# Fitting a minibinder to interleukin-12 receptor subunit beta-1

An exposed β-strand poses two chemical problems for a binder. Its backbone needs hydrogen-bond partners in place of water, while the side chains around it need neighbours of suitable shape and polarity. At this site on a fibronectin type-III domain of human interleukin-12 receptor subunit beta-1, those side chains range from aromatic rings, leucines and cysteines to a charged arginine.

Target sequence: GPRDLRCYRISSDRYECSWQYEGPTAGVSHFLRCCLSSGRCCYFAAGSATRLQFSDQAGVSVLYTVTLWVESWARNQTEKSPEVTLQLYNS

Starting binder sequence: MKFMIIFPSEEKDYNEKEQEEVVKEAIEELKEFLKAFGIKKIEIKSVRKKQKNGILTVAIVAEELN

Structure prediction before any mutation:
């Protein structure tokens, strides 16, 4: 399953999350689930990749704390990484 | 990049028109989420609906437009 999810700020407005996947990789799709402090959640689709980059909300001065985890889907099984938190500092 | 929302409705027996209203609601929730990431324009790539035990679950896949 997905392990070692790490998320970093890589520039003034960009972030990268990466993870490892243990097990057979054939037919596995990865999603990064992201939940805002407001309770809104969505998935960022990674496909077969084990990393994603994204930007924060441009032009908003509000600091956001988001909760993130990876869900890896294979056949009818879903495997979940431990959750991490990330503070978004917008510019 | 592609995004997905899985949006469960309130418990109700939904007719076809009411199901479309739930789909519109799910799209608006996705748009509100994406505002936090500065994403303003999207194209809906798929909409899937499944009703089970009085709950309509809508799964929407969207892709960012430049």
């Amino acid at each position: 399953g997905p392990r070692d999810l790490r998320c970093y700020r890589i520039s003034s407005d960009r972030y990268e999350c990466s993870w490892q996947y243990e097990g057979p990789t054939a037919g596995v799709s990865h999603f990064l689930r992201c939940c805002l402090s407001s309770g809104r959640c969505c998935y960022f689709a990674a496909g077969s990749a084990t990393r994603l980059q994204f930007s924060d909300q441009a032009g908003v001065s509000v600091l956001y704390t988001v909760t993130l985890w990876v869900e890896s889907w294979a056949r009818n099984q879903t495997e979940k990484s431990p959750e991490v938190t990330l503070q978004l500092y917008n510019s | 990049m592609k995004f997905m929302i899985i949006f469960p409705s309130e418990e109700k027996d939904y007719n076809e028109k009411e199901q479309e209203e739930v789909v519109k609601e799910a799209i608006e929730e996705l748009k509100e989420f994406l505002k936090a990431f500065g994403i303003k324009k999207i194209e809906i790539k798929s909409v899937r609906k499944k009703q089970k035990n009085g709950i309509l679950t809508v799964a929407i896949v969207a892709e960012e437009l430049n």

All structures and binding effects described here are computed estimates that experiments would have to confirm.

The 66-residue minibinder met the target with its first strand and first helix. In the strand, Lys2 and Met4 formed backbone hydrogen bonds with target Ala45 and Tyr43, respectively. In the helix, Phe33 and Phe37 covered a patch around target Cys34, Leu36 and Phe44, and Glu29 formed a salt bridge with target Arg40. Each variant was built on and compared with the current lead, initially this starting design.

## Ile6Asn + Phe37Asn

Ile6Asn + Phe37Asn was predicted to weaken binding greatly. Binder Ile6 had rested against target Tyr43, and binder Phe37 against target Cys34, Leu36, Phe44, Phe54 and Leu88. The variant could not be placed reliably on the target. Small polar amides are probably poor partners for these surfaces, although the effects of the two substitutions could not be separated.

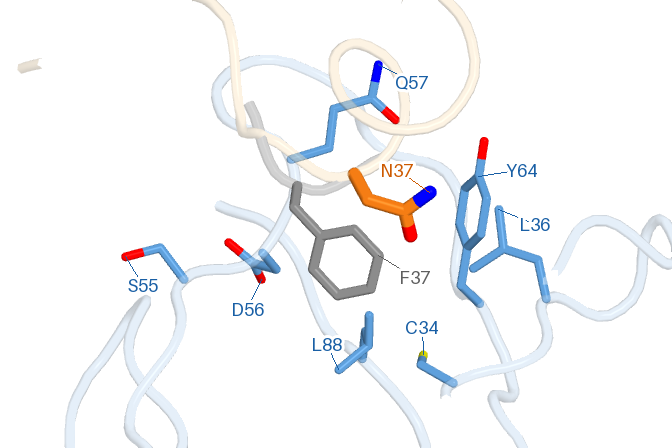
Phe37Asn is overlaid on the earlier design's pose, with the old side chain gray, the new one orange, and target residues including Cys34, Leu36 and Leu88 blue. Here and below, any dashes link polar atoms that lie close in one sampled model; the discussion ignores those that don't recur across predictions.

## Met4Asn

Met4Asn alone ranked far lower than the current lead. The methionine had contacted target Phe31 and Tyr43, and without it no dependable binding arrangement emerged. Asparagine can make the same backbone hydrogen bond, so the likelier problem was the loss of a nonpolar side chain beside those rings.

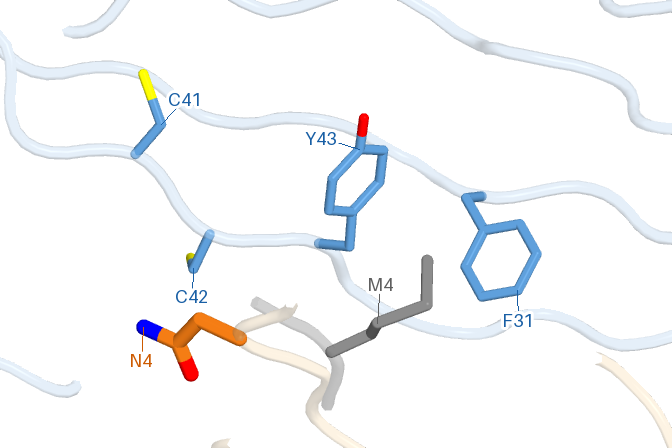
Met4Asn is shown with target Phe31, Cys41, Cys42 and Tyr43.

## Glu29Gln + Leu30Ile

The predicted effect of Glu29Gln + Leu30Ile was strongly negative. Binder Glu29 had paired with target Arg40, whereas binder Leu30 had only grazed target Cys42. The variant's position was uncertain. Removing the charge may have been costly, and β-branched isoleucine also tends to suit a helix less well than leucine.

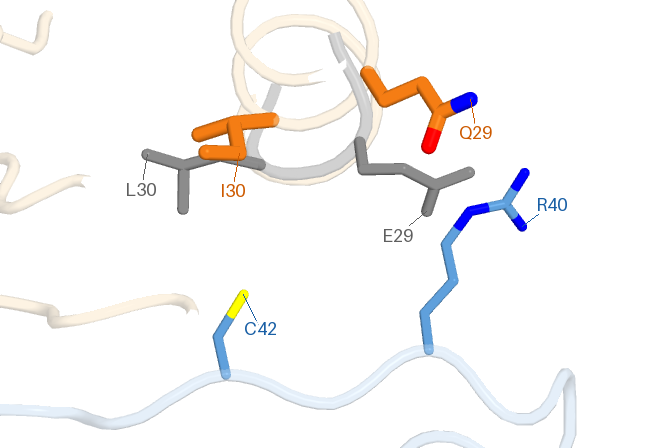
Glu29Gln + Leu30Ile is overlaid on the earlier pose beside target Arg40 and Cys42.

## Glu29Tyr + Phe33Tyr

With Glu29Tyr + Phe33Tyr, the binder was predicted to bind much more weakly. Its Phe33 had lain among target Cys34, Leu36, Arg40, Cys41, Cys42 and Phe44. The variant added a hydroxyl to that closely surrounded ring and removed the acidic partner of target Arg40. Either could explain why no reliable complex was obtained.

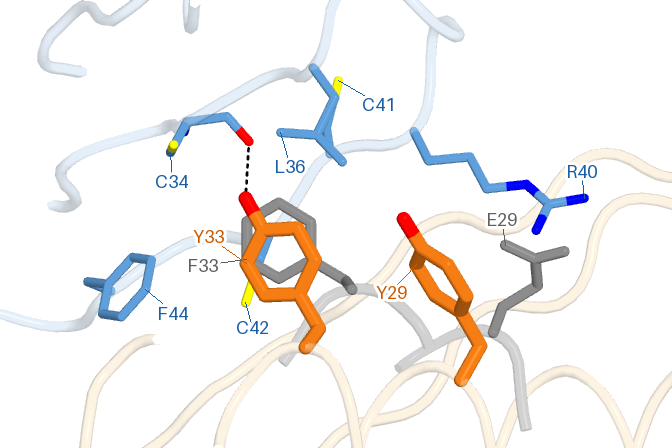
Glu29Tyr + Phe33Tyr is shown with target residues including Cys34, Arg40 and Phe44.

## Asn15Ser + Ser46Glu

Asn15Ser + Ser46Glu was expected to hurt binding considerably. Neither binder residue, one in a loop and the other in the second strand, had touched the target consistently, yet the variant had no well-defined placement. The contacts did not explain this result.

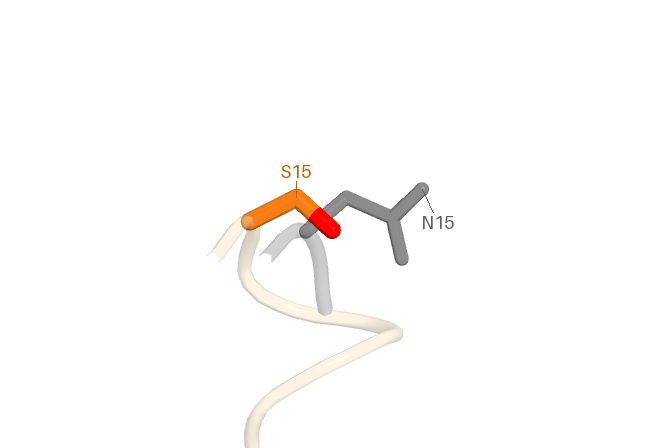
Asn15Ser is shown with no target residue close enough to draw.

## Met4Ile + Phe37Asp

The Met4Ile + Phe37Asp variant ranked much lower, and its interface could not be modelled with confidence. Isoleucine kept the side chain facing target Phe31 and Tyr43 nonpolar, whereas aspartate put a charge where a ring had covered the hydrophobic patch. Burying a carboxylate is expensive, making aspartate the likelier cause, though this pair did not isolate it.

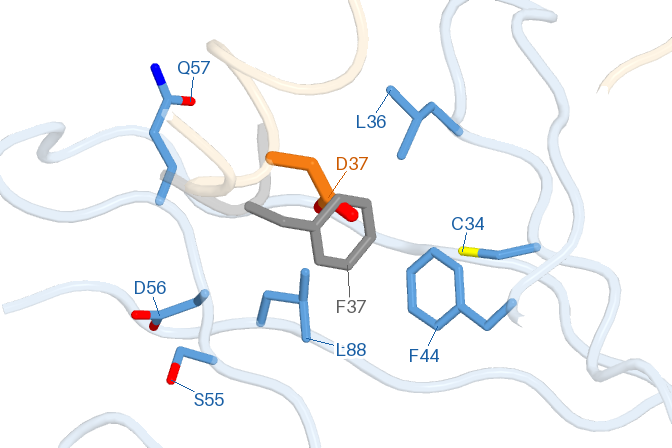
Phe37Asp is overlaid on the earlier pose near target Cys34, Leu36, Phe44 and Leu88.

## Lys2Met + Phe3Asp

Together, Lys2Met + Phe3Asp were predicted to weaken binding sharply. Binder Lys2 had bonded to target Ala45 through its backbone, as methionine could in principle. Aspartate, however, could hardly reproduce the contact between binder Phe3 and the ring of target Phe44. That loss was a plausible cause, but there was no trustworthy complex to inspect.

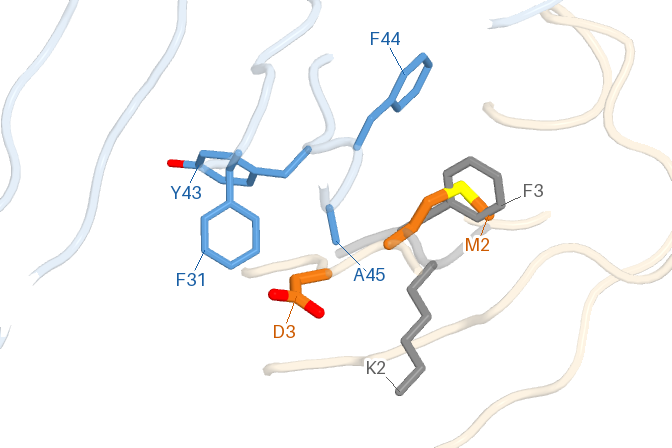
Lys2Met + Phe3Asp is overlaid on the earlier pose with target Phe31, Tyr43, Phe44 and Ala45.

## Phe3Glu + Glu32Arg

For Phe3Glu + Glu32Arg, the predicted effect was large and negative, with the binding geometry unresolved. An acid again replaced the ring facing target Phe44. In the helix, binder Glu32 had lain against target Arg40, so arginine there may have added repulsion between like charges.

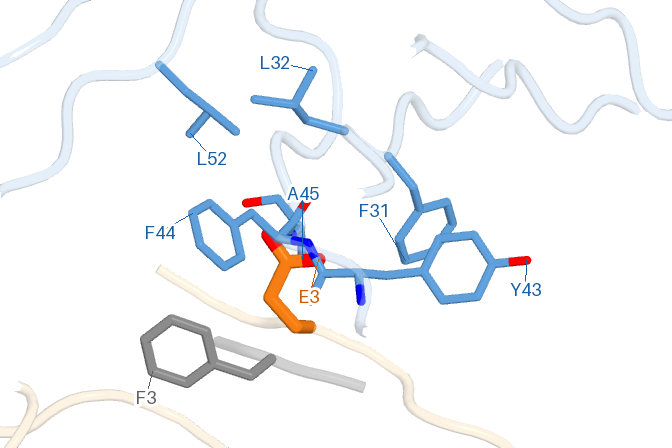
Phe3Glu is overlaid on the earlier pose near target Tyr43, Phe44 and Leu52.

## Phe7Tyr

Phe7Tyr was predicted to strengthen binding, and this variant became the current lead. Neither ring at this strand position made a persistent target contact, although binder Leu30 now settled against target Cys42. The hydroxyl may have acted indirectly, but the contacts offered no clear mechanism.

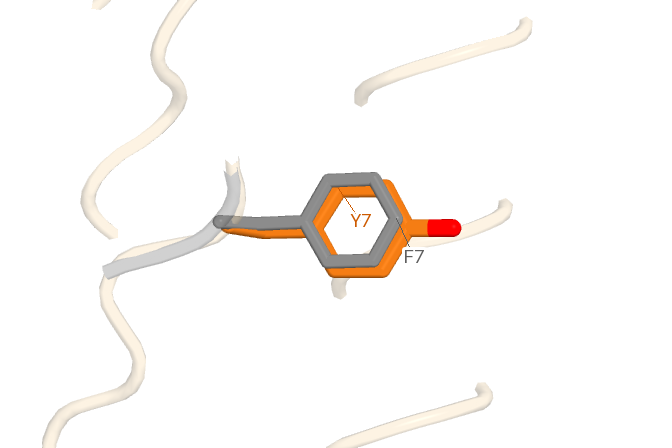
Phe7Tyr is shown with no target residue within drawing distance.

## Glu29Gln

On its own, Glu29Gln ranked far lower than the new lead. Binder Glu29 had both touched target Arg40 and formed a salt bridge with it, while the glutamine variant could not be positioned reliably. Because glutamine is similar in size but neutral, this comparison suggested that the negative charge mattered.

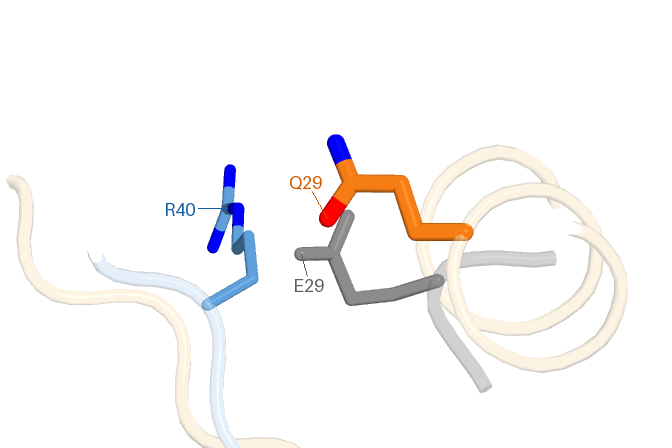
Glu29Gln is shown beside target Arg40.

## Ile5Phe + Ala36Glu

The Ile5Phe + Ala36Glu variant was predicted to bind more tightly, and both substitutions were carried forward. Binder Ile5 had touched only target Cys42, whereas the larger phenylalanine also reached Arg40 and Cys41. In the helix, binder Glu36 kept the backbone hydrogen bond to target Gln57 and contacted target Tyr64 instead of Leu36.

Elsewhere, binder Ile6, Leu30 and Glu32 lost their respective contacts with target Tyr43, Cys42 and Arg40. The ring's broader coverage may have outweighed these losses, but neither substitution was tested alone.

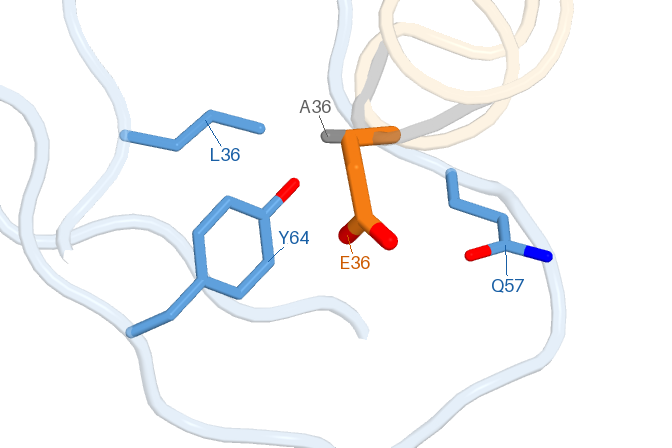
Ala36Glu is shown with target Leu36, Gln57 and Tyr64.

## Phe33Tyr + Glu36Gln

Phe33Tyr + Glu36Gln was expected to hurt substantially. Binder Tyr33 hydrogen-bonded to the backbone of target Cys34 and still met Leu36, Arg40, Cys42 and Phe44, but it lacked phenylalanine's close fit against Cys34 and Cys41. Binder Gln36 lost the backbone bond to target Gln57 and only brushed Tyr64 and nearby residues. A new hydrogen bond apparently did not compensate for a looser fit.

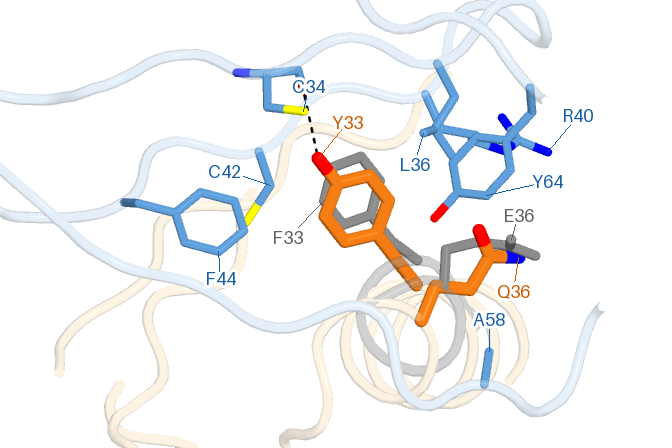
Phe33Tyr + Glu36Gln is shown with target residues including Cys34, Leu36, Phe44 and Tyr64.

## Phe3Ile + Glu36Ala

Much weaker binding was predicted for Phe3Ile + Glu36Ala. Binder Ile3 still contacted target Phe44 and added Cys42. Binder Ala36 touched target Leu36 and Tyr64 but lacked the backbone bond to Gln57.

Binder Met1, Leu34 and Lys40 gained contacts with target Phe54, Phe44 and Gln57, respectively, while binder Phe37 lost touch with target Leu36. These mixed changes did not clearly explain the result. One possibility is that position 3 needed an aromatic ring as well as hydrophobicity.

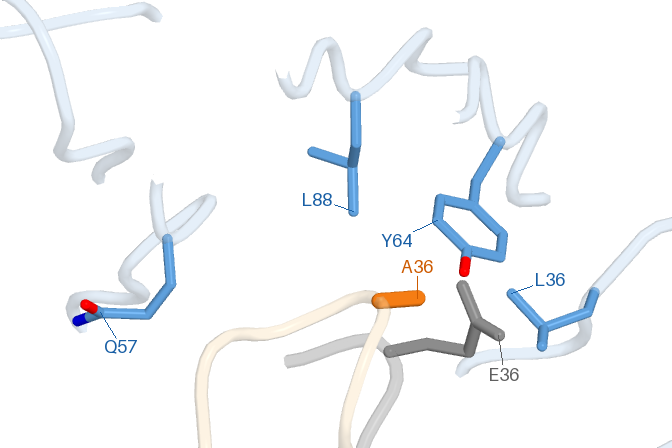
Glu36Ala is shown with target Leu36, Gln57, Tyr64 and Leu88.

## Phe5Met + Phe37Arg

Phe5Met + Phe37Arg had a strongly negative predicted effect and yielded no convincing bound arrangement. Flexible methionine replaced the ring spanning target Arg40, Cys41 and Cys42, while arginine replaced the ring on the hydrophobic patch. A positive charge probably suited that patch no better than a negative one, though both substitutions could have contributed.

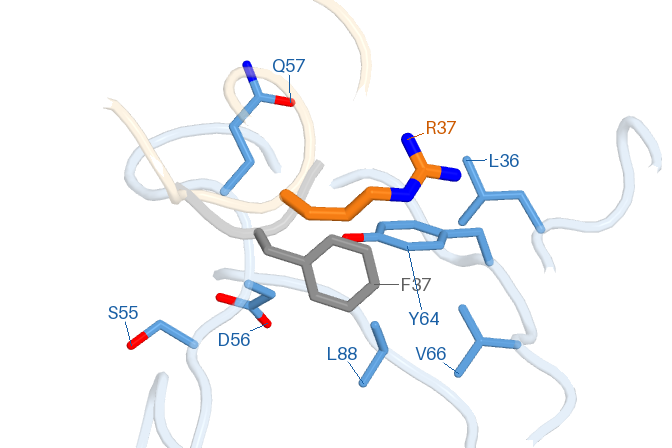
Phe37Arg is overlaid on the earlier pose near target Leu36, Tyr64, Val66 and Leu88.

## Glu36Lys + Phe37Val

The variant carrying Glu36Lys + Phe37Val ranked far lower, and its contacts could not be assigned reliably. Lysine reversed the charge beside target Tyr64. Valine remained nonpolar but was probably too short to reach across target Leu36, Phe44, Phe54 and Leu88 as phenylalanine had. Their separate costs remained unknown.

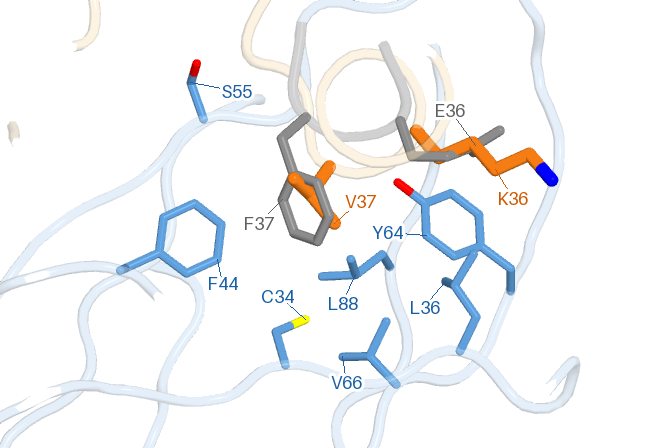
Glu36Lys + Phe37Val is shown with target residues including Leu36, Phe44, Tyr64 and Leu88.

## Met4Ile + Glu36Ala

Met4Ile + Glu36Ala was expected to help, and the variant became the current lead. Binder Ile4 kept the backbone bond and side-chain contact with target Tyr43 and also reached Phe31, which methionine no longer touched in the preceding lead. Binder Ala36 gave up the bond to target Gln57 and nestled against Leu36 and Tyr64.

Nearby, binder Leu34 met target Phe44, and binder Phe37 gained a contact with target Val66 and a backbone hydrogen bond to target Ser55. Strand and helix may therefore have seated better together. Each substitution had earlier appeared in a much lower-ranked pair, illustrating why a pair's result cannot be assigned to each member.

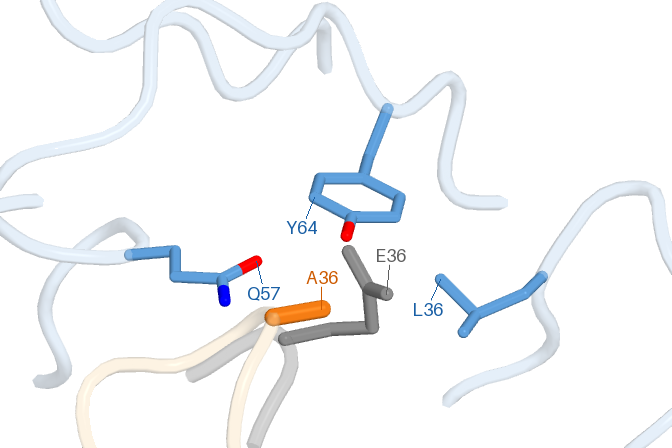
Glu36Ala is shown with target Leu36, Gln57 and Tyr64.

## Ile4Met + Tyr7Phe

Ile4Met + Tyr7Phe was predicted to weaken binding markedly, so the current lead was retained. Binder Met4 preserved the interactions with target Tyr43 but missed Phe31. Binder Tyr7 had by now come to lie against target Arg40, a contact that phenylalanine did not maintain.

Binder Glu29 gained close contact with target Arg40, but binder Phe3 lost target Cys42, and binder Phe37 lost its bond to target Ser55. Changes in the strand thus seemed to affect the helix too.

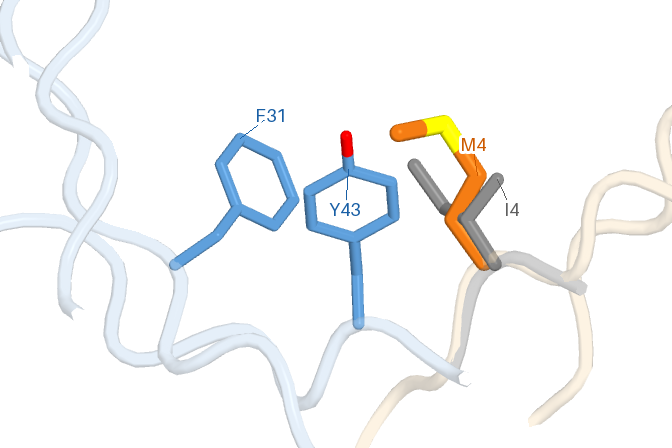
Ile4Met is shown with target Phe31 and Tyr43.

## Met4Ile + Ile5Phe + Phe7Tyr

The best design overall carried Met4Ile + Ile5Phe + Phe7Tyr, with position 36 back at its original alanine. It ranked far higher than the starting design, and its interface was predicted with confidence.

Final binder sequence: MKFIFIYPSEEKDYNEKEQEEVVKEAIEELKEFLKAFGIKKIEIKSVRKKQKNGILTVAIVAEELN

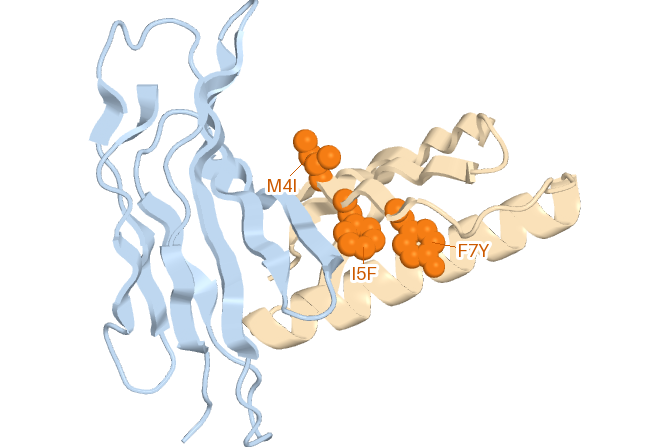
The whole final complex shows the target in pale blue and the binder in pale orange, with the side chains from Met4Ile + Ile5Phe + Phe7Tyr as orange spheres.

## What this target wants from a binder

The predictions favored a binder strand that paired its backbone with target Tyr43 and Ala45 and presented bulky, largely nonpolar side chains. Binder Phe3 faced target Cys42 and Phe44, binder Ile4 met target Phe31 and Tyr43, and binder Phe5 covered target Cys41 and Cys42. Tyrosine was preferred to phenylalanine at position 7, the only retained substitution whose predicted benefit was isolated.

In the helix, they favored phenylalanines at binder positions 33 and 37 over the patch around target Cys34, Leu36 and Phe44, together with a negative charge at position 29 for target Arg40. A small alanine at position 36 fitted against target Leu36 and Tyr64, although glutamate was also accommodated.

Single substitutions argued most directly against neutralizing binder Glu29 or placing a small polar residue at position 4. Paired substitutions suggested, less conclusively, avoiding acids or isoleucine at position 3, a hydroxyl on the ring at position 33, and polar, charged or small side chains at position 37.